# Fitting a nanobody to a DUF3343 protein

How do you cover a surface where charges, oily side chains and exposed backbone sit side by side? Burying the oily parts is favorable, but each polar group that loses its water needs a new partner. That is the problem posed by our target, a DUF3343 domain-containing protein from Intestinibacter.

The target sequence: MNEMYIISFNSTHQAIKCDKVFGKNEMDYAVLPTPREITQSCGISIKFSIENIDNVKEIIDENQIEYKGMYKIFKQDGKKQVEEIN

The starting nanobody: QVQLVESGGGLVRPGGSLRLSCAASGSIFGIANYGWYRQAPGKQRELVARIYVIGMIFYADSVKGRFTISRDNAKNAVYLQMNSLKPEDTAVYYCNAQSADEDISIYWGQGTQVTVSS

Modelled complex:
Amino acid sequence: MNEMYIISFNSTHQAIKCDKVFGKNEMDYAVLPTPREITQSCGISIKFSIENIDNVKEIIDENQIEYKGMYKIFKQDGKKQVEEIN
Amino acid sequence: QVQLVESGGGLVRPGGSLRLSCAASGSIFGIANYGWYRQAPGKQRELVARIYVIGMIFYADSVKGRFTISRDNAKNAVYLQMNSLKPEDTAVYYCNAQSADEDISIYWGQGTQVTVSS
């Protein structure tokens, strides 16, 4: 796949909270360094599979996790692009 | 096929220490972080400590100051030094690793029993 989906956070506290919660739900996810293209975010982000986006949103809402945004990261014409997803 | 193998569990008296080890069998490429989870009888599995690829470390409040997580990237291994053990630390301890390659890969060990009892 040439694309990646991540959740970015305003604080390390919220990113770690999300890590703990996703771990309890046995959901496929990974904790990554925040891509350079995403500014005004803490240094860690969470990668998830797009097919799980509804479950991801439900878990975030149920646990009152504050996040900066969700992003699609992909290459177009050899350049990395960042697109916020809703 | 990749497997995580835990070792170092056992029976120890309160106040004692144990060192858990976890090593990957086979090649794990692109490990982003390691974690230790534990599950006591009748309880949900909980994150005890995680060491992230950027060097940040998380500890659950219940173990801060007593447990130390570390990693050896050359051996694809992670360790949990557990000091000042309490009966409440009794659980099966699981190693966890997360890859951040093109696909999300999550690896779990089979677990190692830690029992803290008089």

Every structure and every shift in binding here comes from computation, not measurement. Numbering runs sequentially along each chain, without an antibody scheme. All changes are in the binder, and each mutant is built on and compared with the best design so far, the template.

## The helix face and the neighboring strands

At the outset, the binder's CDR2 lies against a target helix bearing T12, I16, D19 and K20, and reaches across to target P33 and I44. Its CDR3 follows the target from D28 to L32 and also meets K47.

We begin with R50K, S99D and I104T. Once these changes are made, the binder is predicted to hold the target more loosely. In the template, R50 forms a salt bridge with target D19, S99 grazes target A30, and I104 rests against target D28, Y29, K47 and F48. The mutant cannot be placed reliably, so we cannot say which change matters.

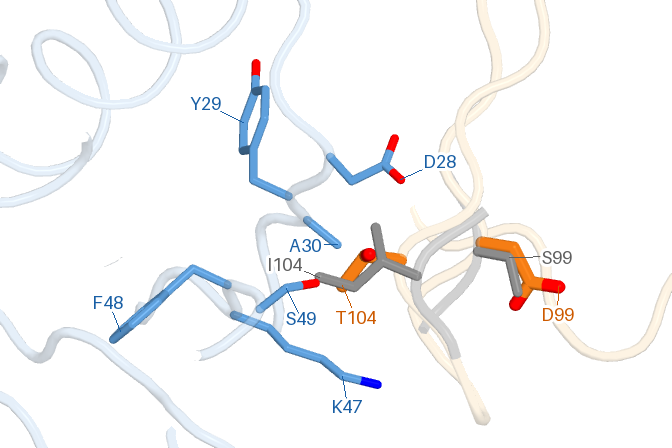
I104T and S99D near target D28, Y29, A30 and K47, with old side chains in gray, new ones in orange and target residues in blue. Only one of the repeated predictions is pictured each time, with dashes for its possible hydrogen bonds; the text goes by what most predictions agree on, which may be fewer bonds.

What happens to predicted binding with R50E and A100Q is that it goes down. A100 had touched target L32, and glutamate at 50 would face target D19 with a like charge. Repulsion is a reasonable guess, though there is no dependable model of the complex.

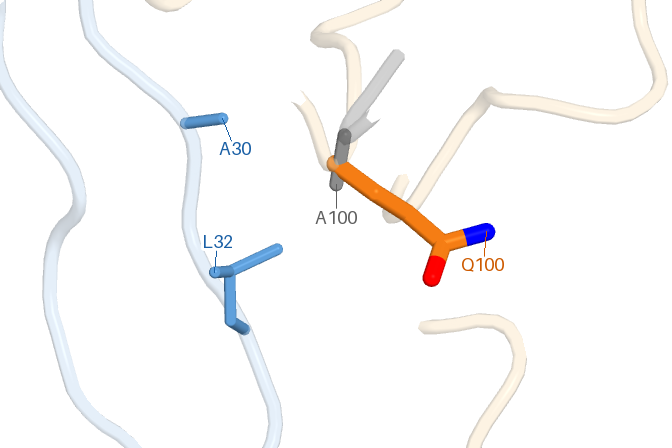
A100Q, overlaid on the template's pose, beside target A30 and L32.

Against the target, the S99N mutant is predicted to perform about on par with the template. Serine only brushes target A30 and asparagine finds no lasting partner, so this side chain seems to contribute little. We keep serine.

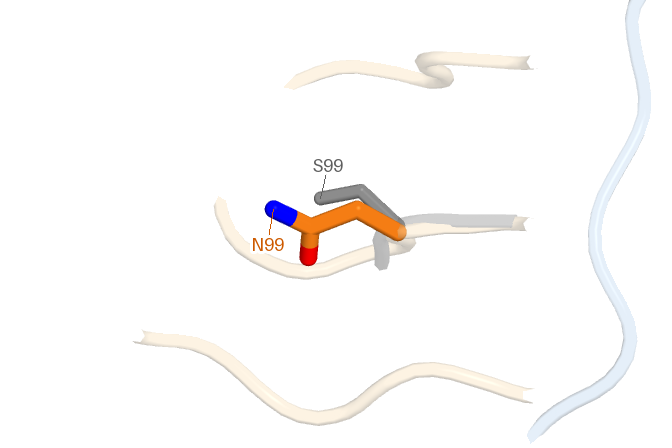
S99N, with no target residue near enough to draw.

Modelling R50N alone places it below the template. Asparagine is shorter than arginine and neutral, so it cannot supply the salt bridge to target D19. No convincing pose emerges, but this time we can assign the loss to position 50.

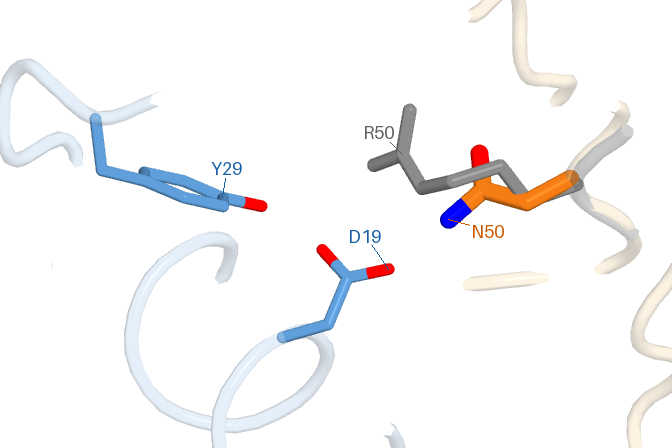
R50N, overlaid on the template's pose, beside target D19 and Y29.

Predicted affinity for the mutant with Y52L and I104E goes down. Leucine lacks the hydroxyl for Y52's hydrogen bond to target D19, and glutamate at 104 would bring negative charge toward target D28. Either could hurt, and the mutant's placement is too uncertain to decide.

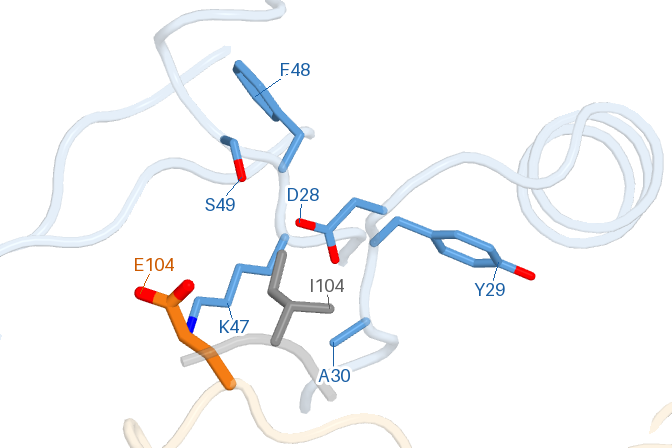
I104E among target D28, Y29, K47 and F48.

Once F58Y and I104P are introduced, the binder is predicted to grip far more tightly. Y58 keeps the ring's contacts with target I16 and K20 and adds a hydrogen bond to K20. P104 keeps isoleucine's neighbors and also reaches target A30. Elsewhere, hydrogen bonds appear from binder Q98 to target D19, and from the backbones of binder A100 and I106 to target K47 and D28, respectively. Proline may steady CDR3 in a shape that suits the target, but we cannot divide the credit. This mutant becomes the template.

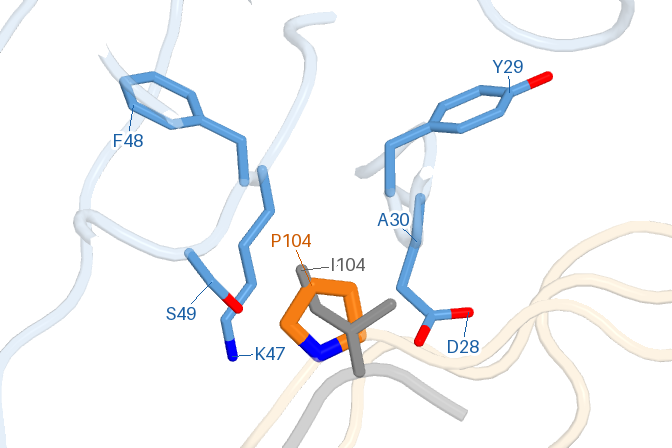
I104P among target D28, Y29, A30, K47 and F48.

## The nonpolar patch and the backbone beside it

With A32W and I54V, computed binding goes down sharply. Where alanine hardly reached target V31, tryptophan spreads over V31, L32, P33 and I44, while valine gives up I54's hold on target P33 and I44. The CDR3 hydrogen bonds we just gained disappear too. Covering this patch from CDR1 apparently does not repay those losses.

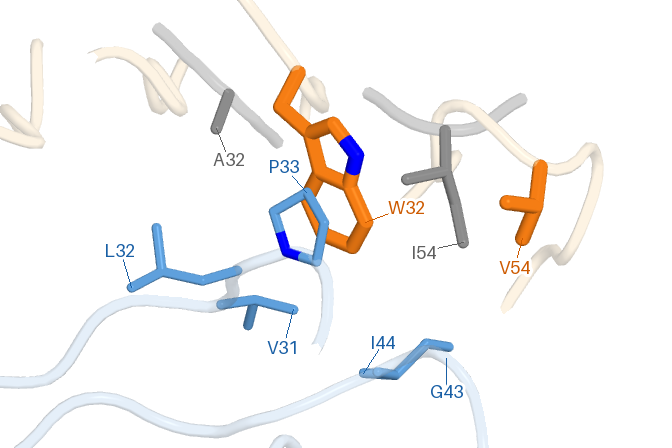
A32W and I54V beside target V31, L32, P33 and I44.

The mutant combining S99D, P104D and S105P is expected to perform far worse than the template. Both serines were marginal contacts, whereas P104 nestled against the target around D28 and Y29. Losing that ring and adding acid near target D28 may be the cost, but we have no trustworthy pose to check.

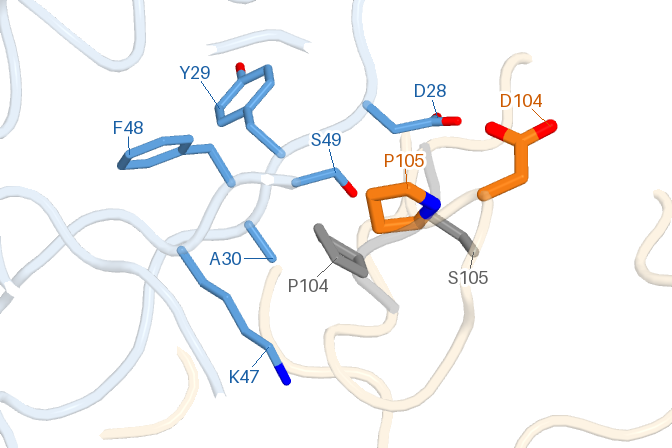
P104D and S105P, overlaid on the template's pose, near target D28, Y29 and K47.

The calculation places N33L with R50I and Q98A far below the template. N33 and Q98 had hydrogen-bonded to the backbone of target V31, Q98 also to target D19 and Y29, and R50 had paired with D19. Nonpolar side chains can do none of this, which may be why no clear binding mode is found.

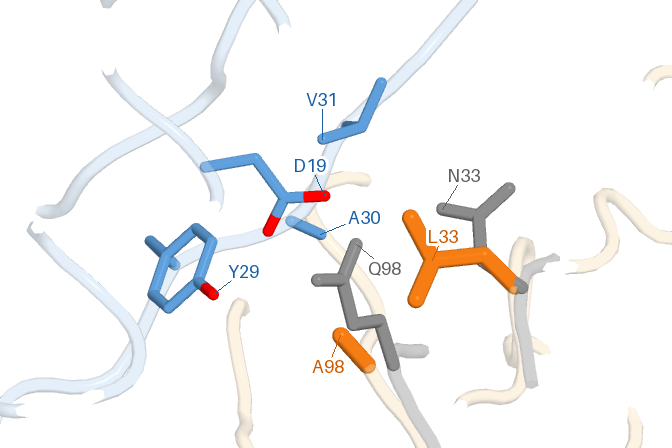
Q98A and N33L, overlaid on the template's pose, near target D19, Y29 and V31.

Predicted affinity for I54V alone drops steeply. Valine is just one carbon smaller, yet the complex is no longer modelled with confidence. Isoleucine's reach to target P33 and I44 seems important, and this change could explain the earlier loss without any harm from tryptophan.

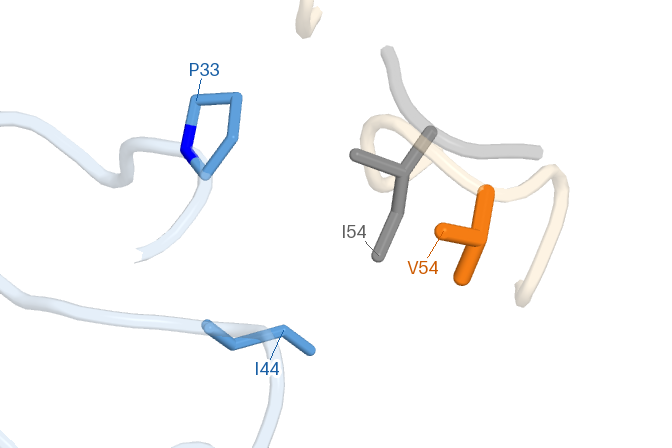
I54V beside target P33 and I44.

Once N33D, E102Q and D103E are in place, the binder is expected to bind much more loosely. Aspartate lacks the amide with which N33 can donate a hydrogen bond to the backbone of target V31. E102 meets target K47 through its own backbone and D103 only skims target S49, so I suspect position 33, though no reliable structure confirms it.

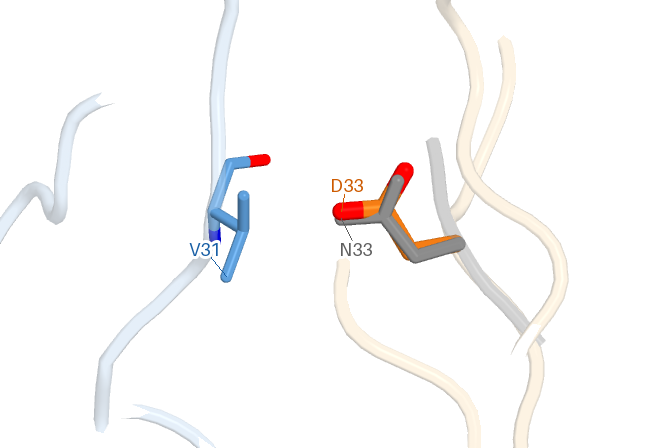
N33D, overlaid on the template's pose, beside target V31.

## Around the target's D19

What happens with R50K and A100G is that predicted binding falls. Lysine keeps the salt bridge to target D19, but glycine loses the backbone bond to target K47 and the binder shifts. Although CDR2 gains some packing, Q98 loses its hydrogen bonds to target D19 and Y29, and I106 its bond to target D28. Preserving the charge does not preserve the network in this mutant.

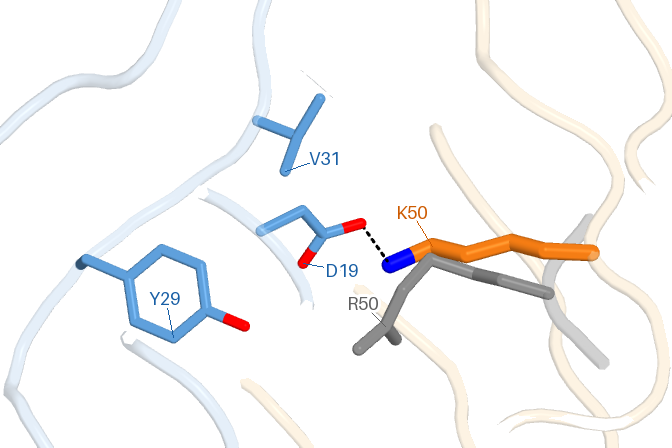
R50K near target D19, Y29 and V31.

The mutant with N33F, R50A and S105G performs far worse than the template in the prediction. It removes the side chains that bonded to target V31 and D19, and glycine may loosen CDR3 where serine made only glancing contact. Its pose remains unresolved.

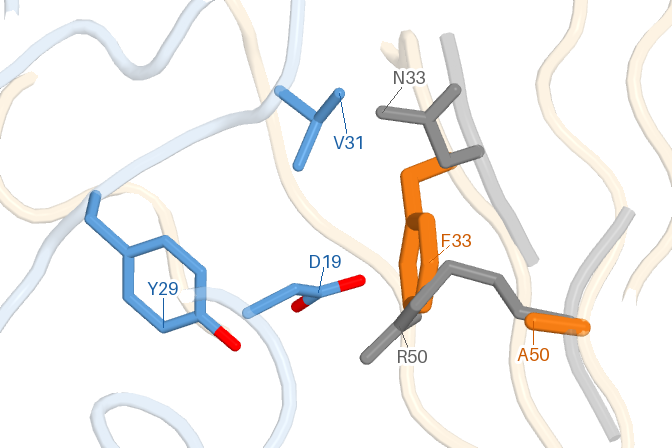
N33F and R50A, overlaid on the template's pose, near target D19, Y29 and V31.

Modelling puts R50V with Y58F and E102D far below the template. Valine cannot pair with target D19, phenylalanine lacks the hydroxyl for target K20, and aspartate shortens a residue whose backbone bonded to target K47. Without a credible pose, position 50 is our likeliest cause, given R50N.

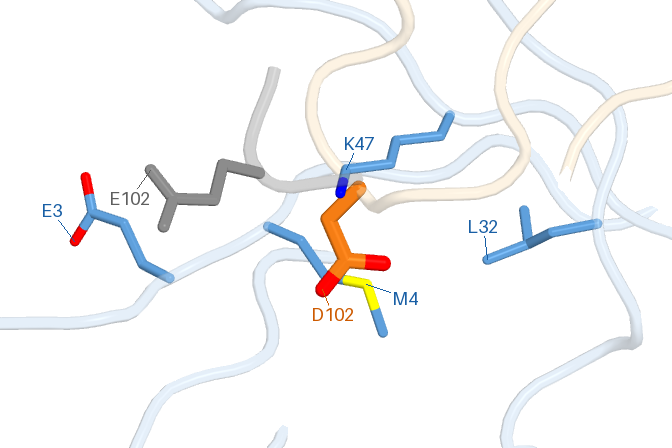
E102D, overlaid on the template's pose, near target M4, L32 and K47.

## CDR3 along the target's strands

Predicted affinity for the A100R mutant goes up. Arginine keeps alanine's backbone hydrogen bond to target K47, while binder E102 loses its own, so the contacts do not explain the gain. We carry R100 into the template.

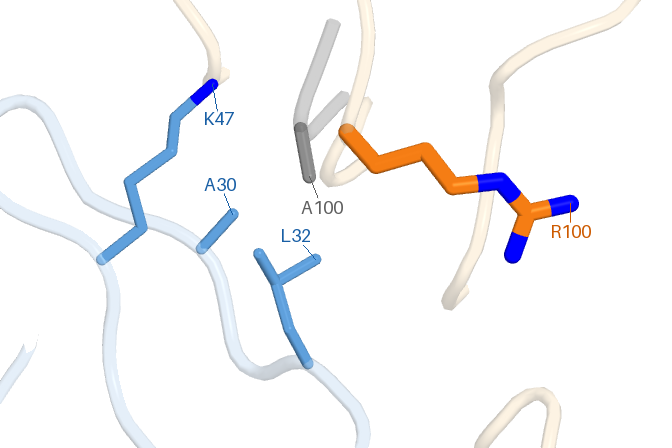
A100R beside target A30, L32 and K47.

Once R100P, D101G and I106L are made, the binder is predicted to bind more tightly. Proline retains the backbone bond to target K47 and lays its ring against target A30 and L32. Position 101 has no stable contact before or after. L106 keeps the backbone bond to target D28 and the contact with Y29, though it stops packing against D28. Binder E102 regains its bond to target K47, and Q98 now leans on target V31. A snugger, stiffer loop is a plausible reason, and all three changes join the template.

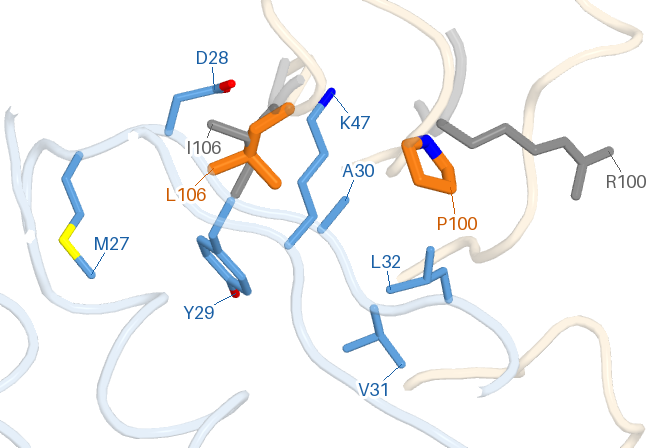
R100P and I106L near target D28, Y29, A30, L32 and K47.

With M56L, P100G and S105K, computed binding falls a long way. Leucine touches target T12 and I16 as methionine did. Glycine, however, loses proline's contacts, and lysine loses S105's hydrogen bonds to target D28 and K47. The binder's framework residues Y37 and R45 also lose contacts around target G23 and Y29. Despite new packing elsewhere, the damage probably starts in CDR3.

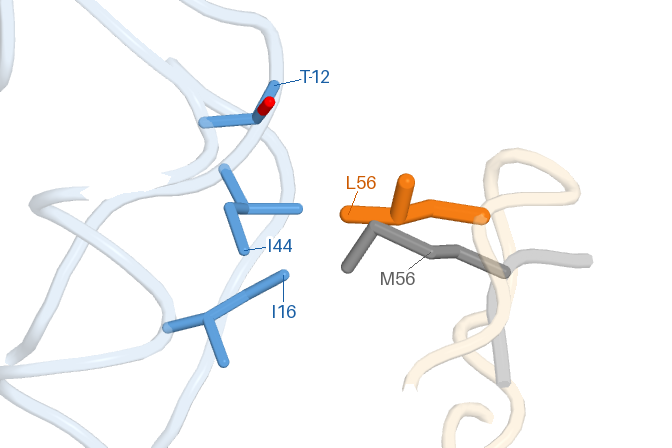
M56L beside target T12, I16 and I44.

Against the target, the mutant with M56L, S99D and L106N is predicted to perform worse than the template. L56 keeps target I16 but loses T12, and D99, like serine, scarcely meets target A30. N106 keeps leucine's contacts and adds a hydrogen bond to the backbone of target Y29. Other contacts come and go, with binder Y37 losing its bond to target Y29 and V53 leaving target P33. No single cause stands out.

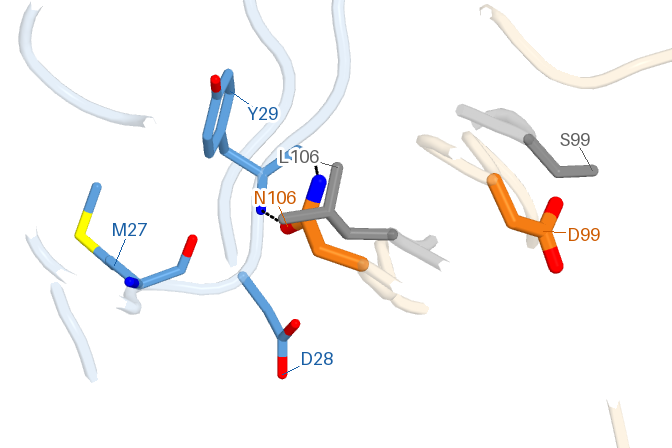
L106N and S99D with target M27, D28 and Y29.

## The whole interface

The best design carries F58Y, A100P, D101G, I104P and I106L, and is predicted to bind far better than the starting nanobody.

Its sequence: QVQLVESGGGLVRPGGSLRLSCAASGSIFGIANYGWYRQAPGKQRELVARIYVIGMIYYADSVKGRFTISRDNAKNAVYLQMNSLKPEDTAVYYCNAQSPGEDPSLYWGQGTQVTVSS

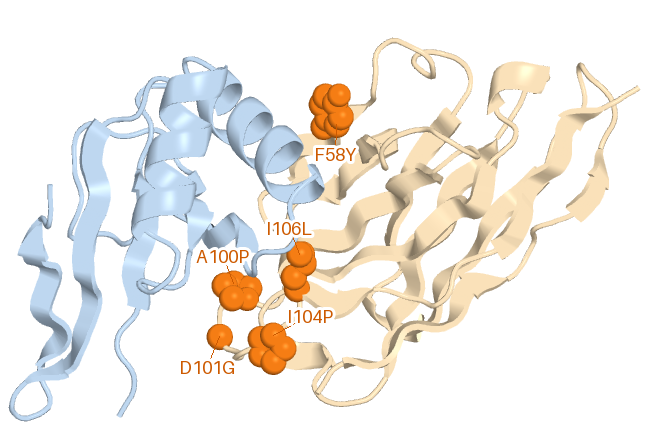
The final complex, with the target pale blue, the binder pale orange and side chains that differ from the start as orange spheres.

So what does this target want? The predictions favor a binder that surrounds target D19 with arginine at 50 and hydrogen-bonding side chains at 52 and 98, offers the amides of N33 and Q98 to the backbone of target V31, and reaches target P33 and I44 with isoleucine at 54. Of these, R50 and I54 have the support of single changes.

They also favor tyrosine at 58 against the helix, and a CDR3 with prolines at 100 and 104 and leucine at 106, its backbone bonded to target D28 and K47. These arrived in groups, so individual credit is uncertain. P104 is not among the final design's main contacts and may act through loop shape.

What the predictions discourage is replacing R50 or shortening I54 and, more tentatively, replacing N33, putting glycine at 100, or placing an acid at 104 beside the target's D28.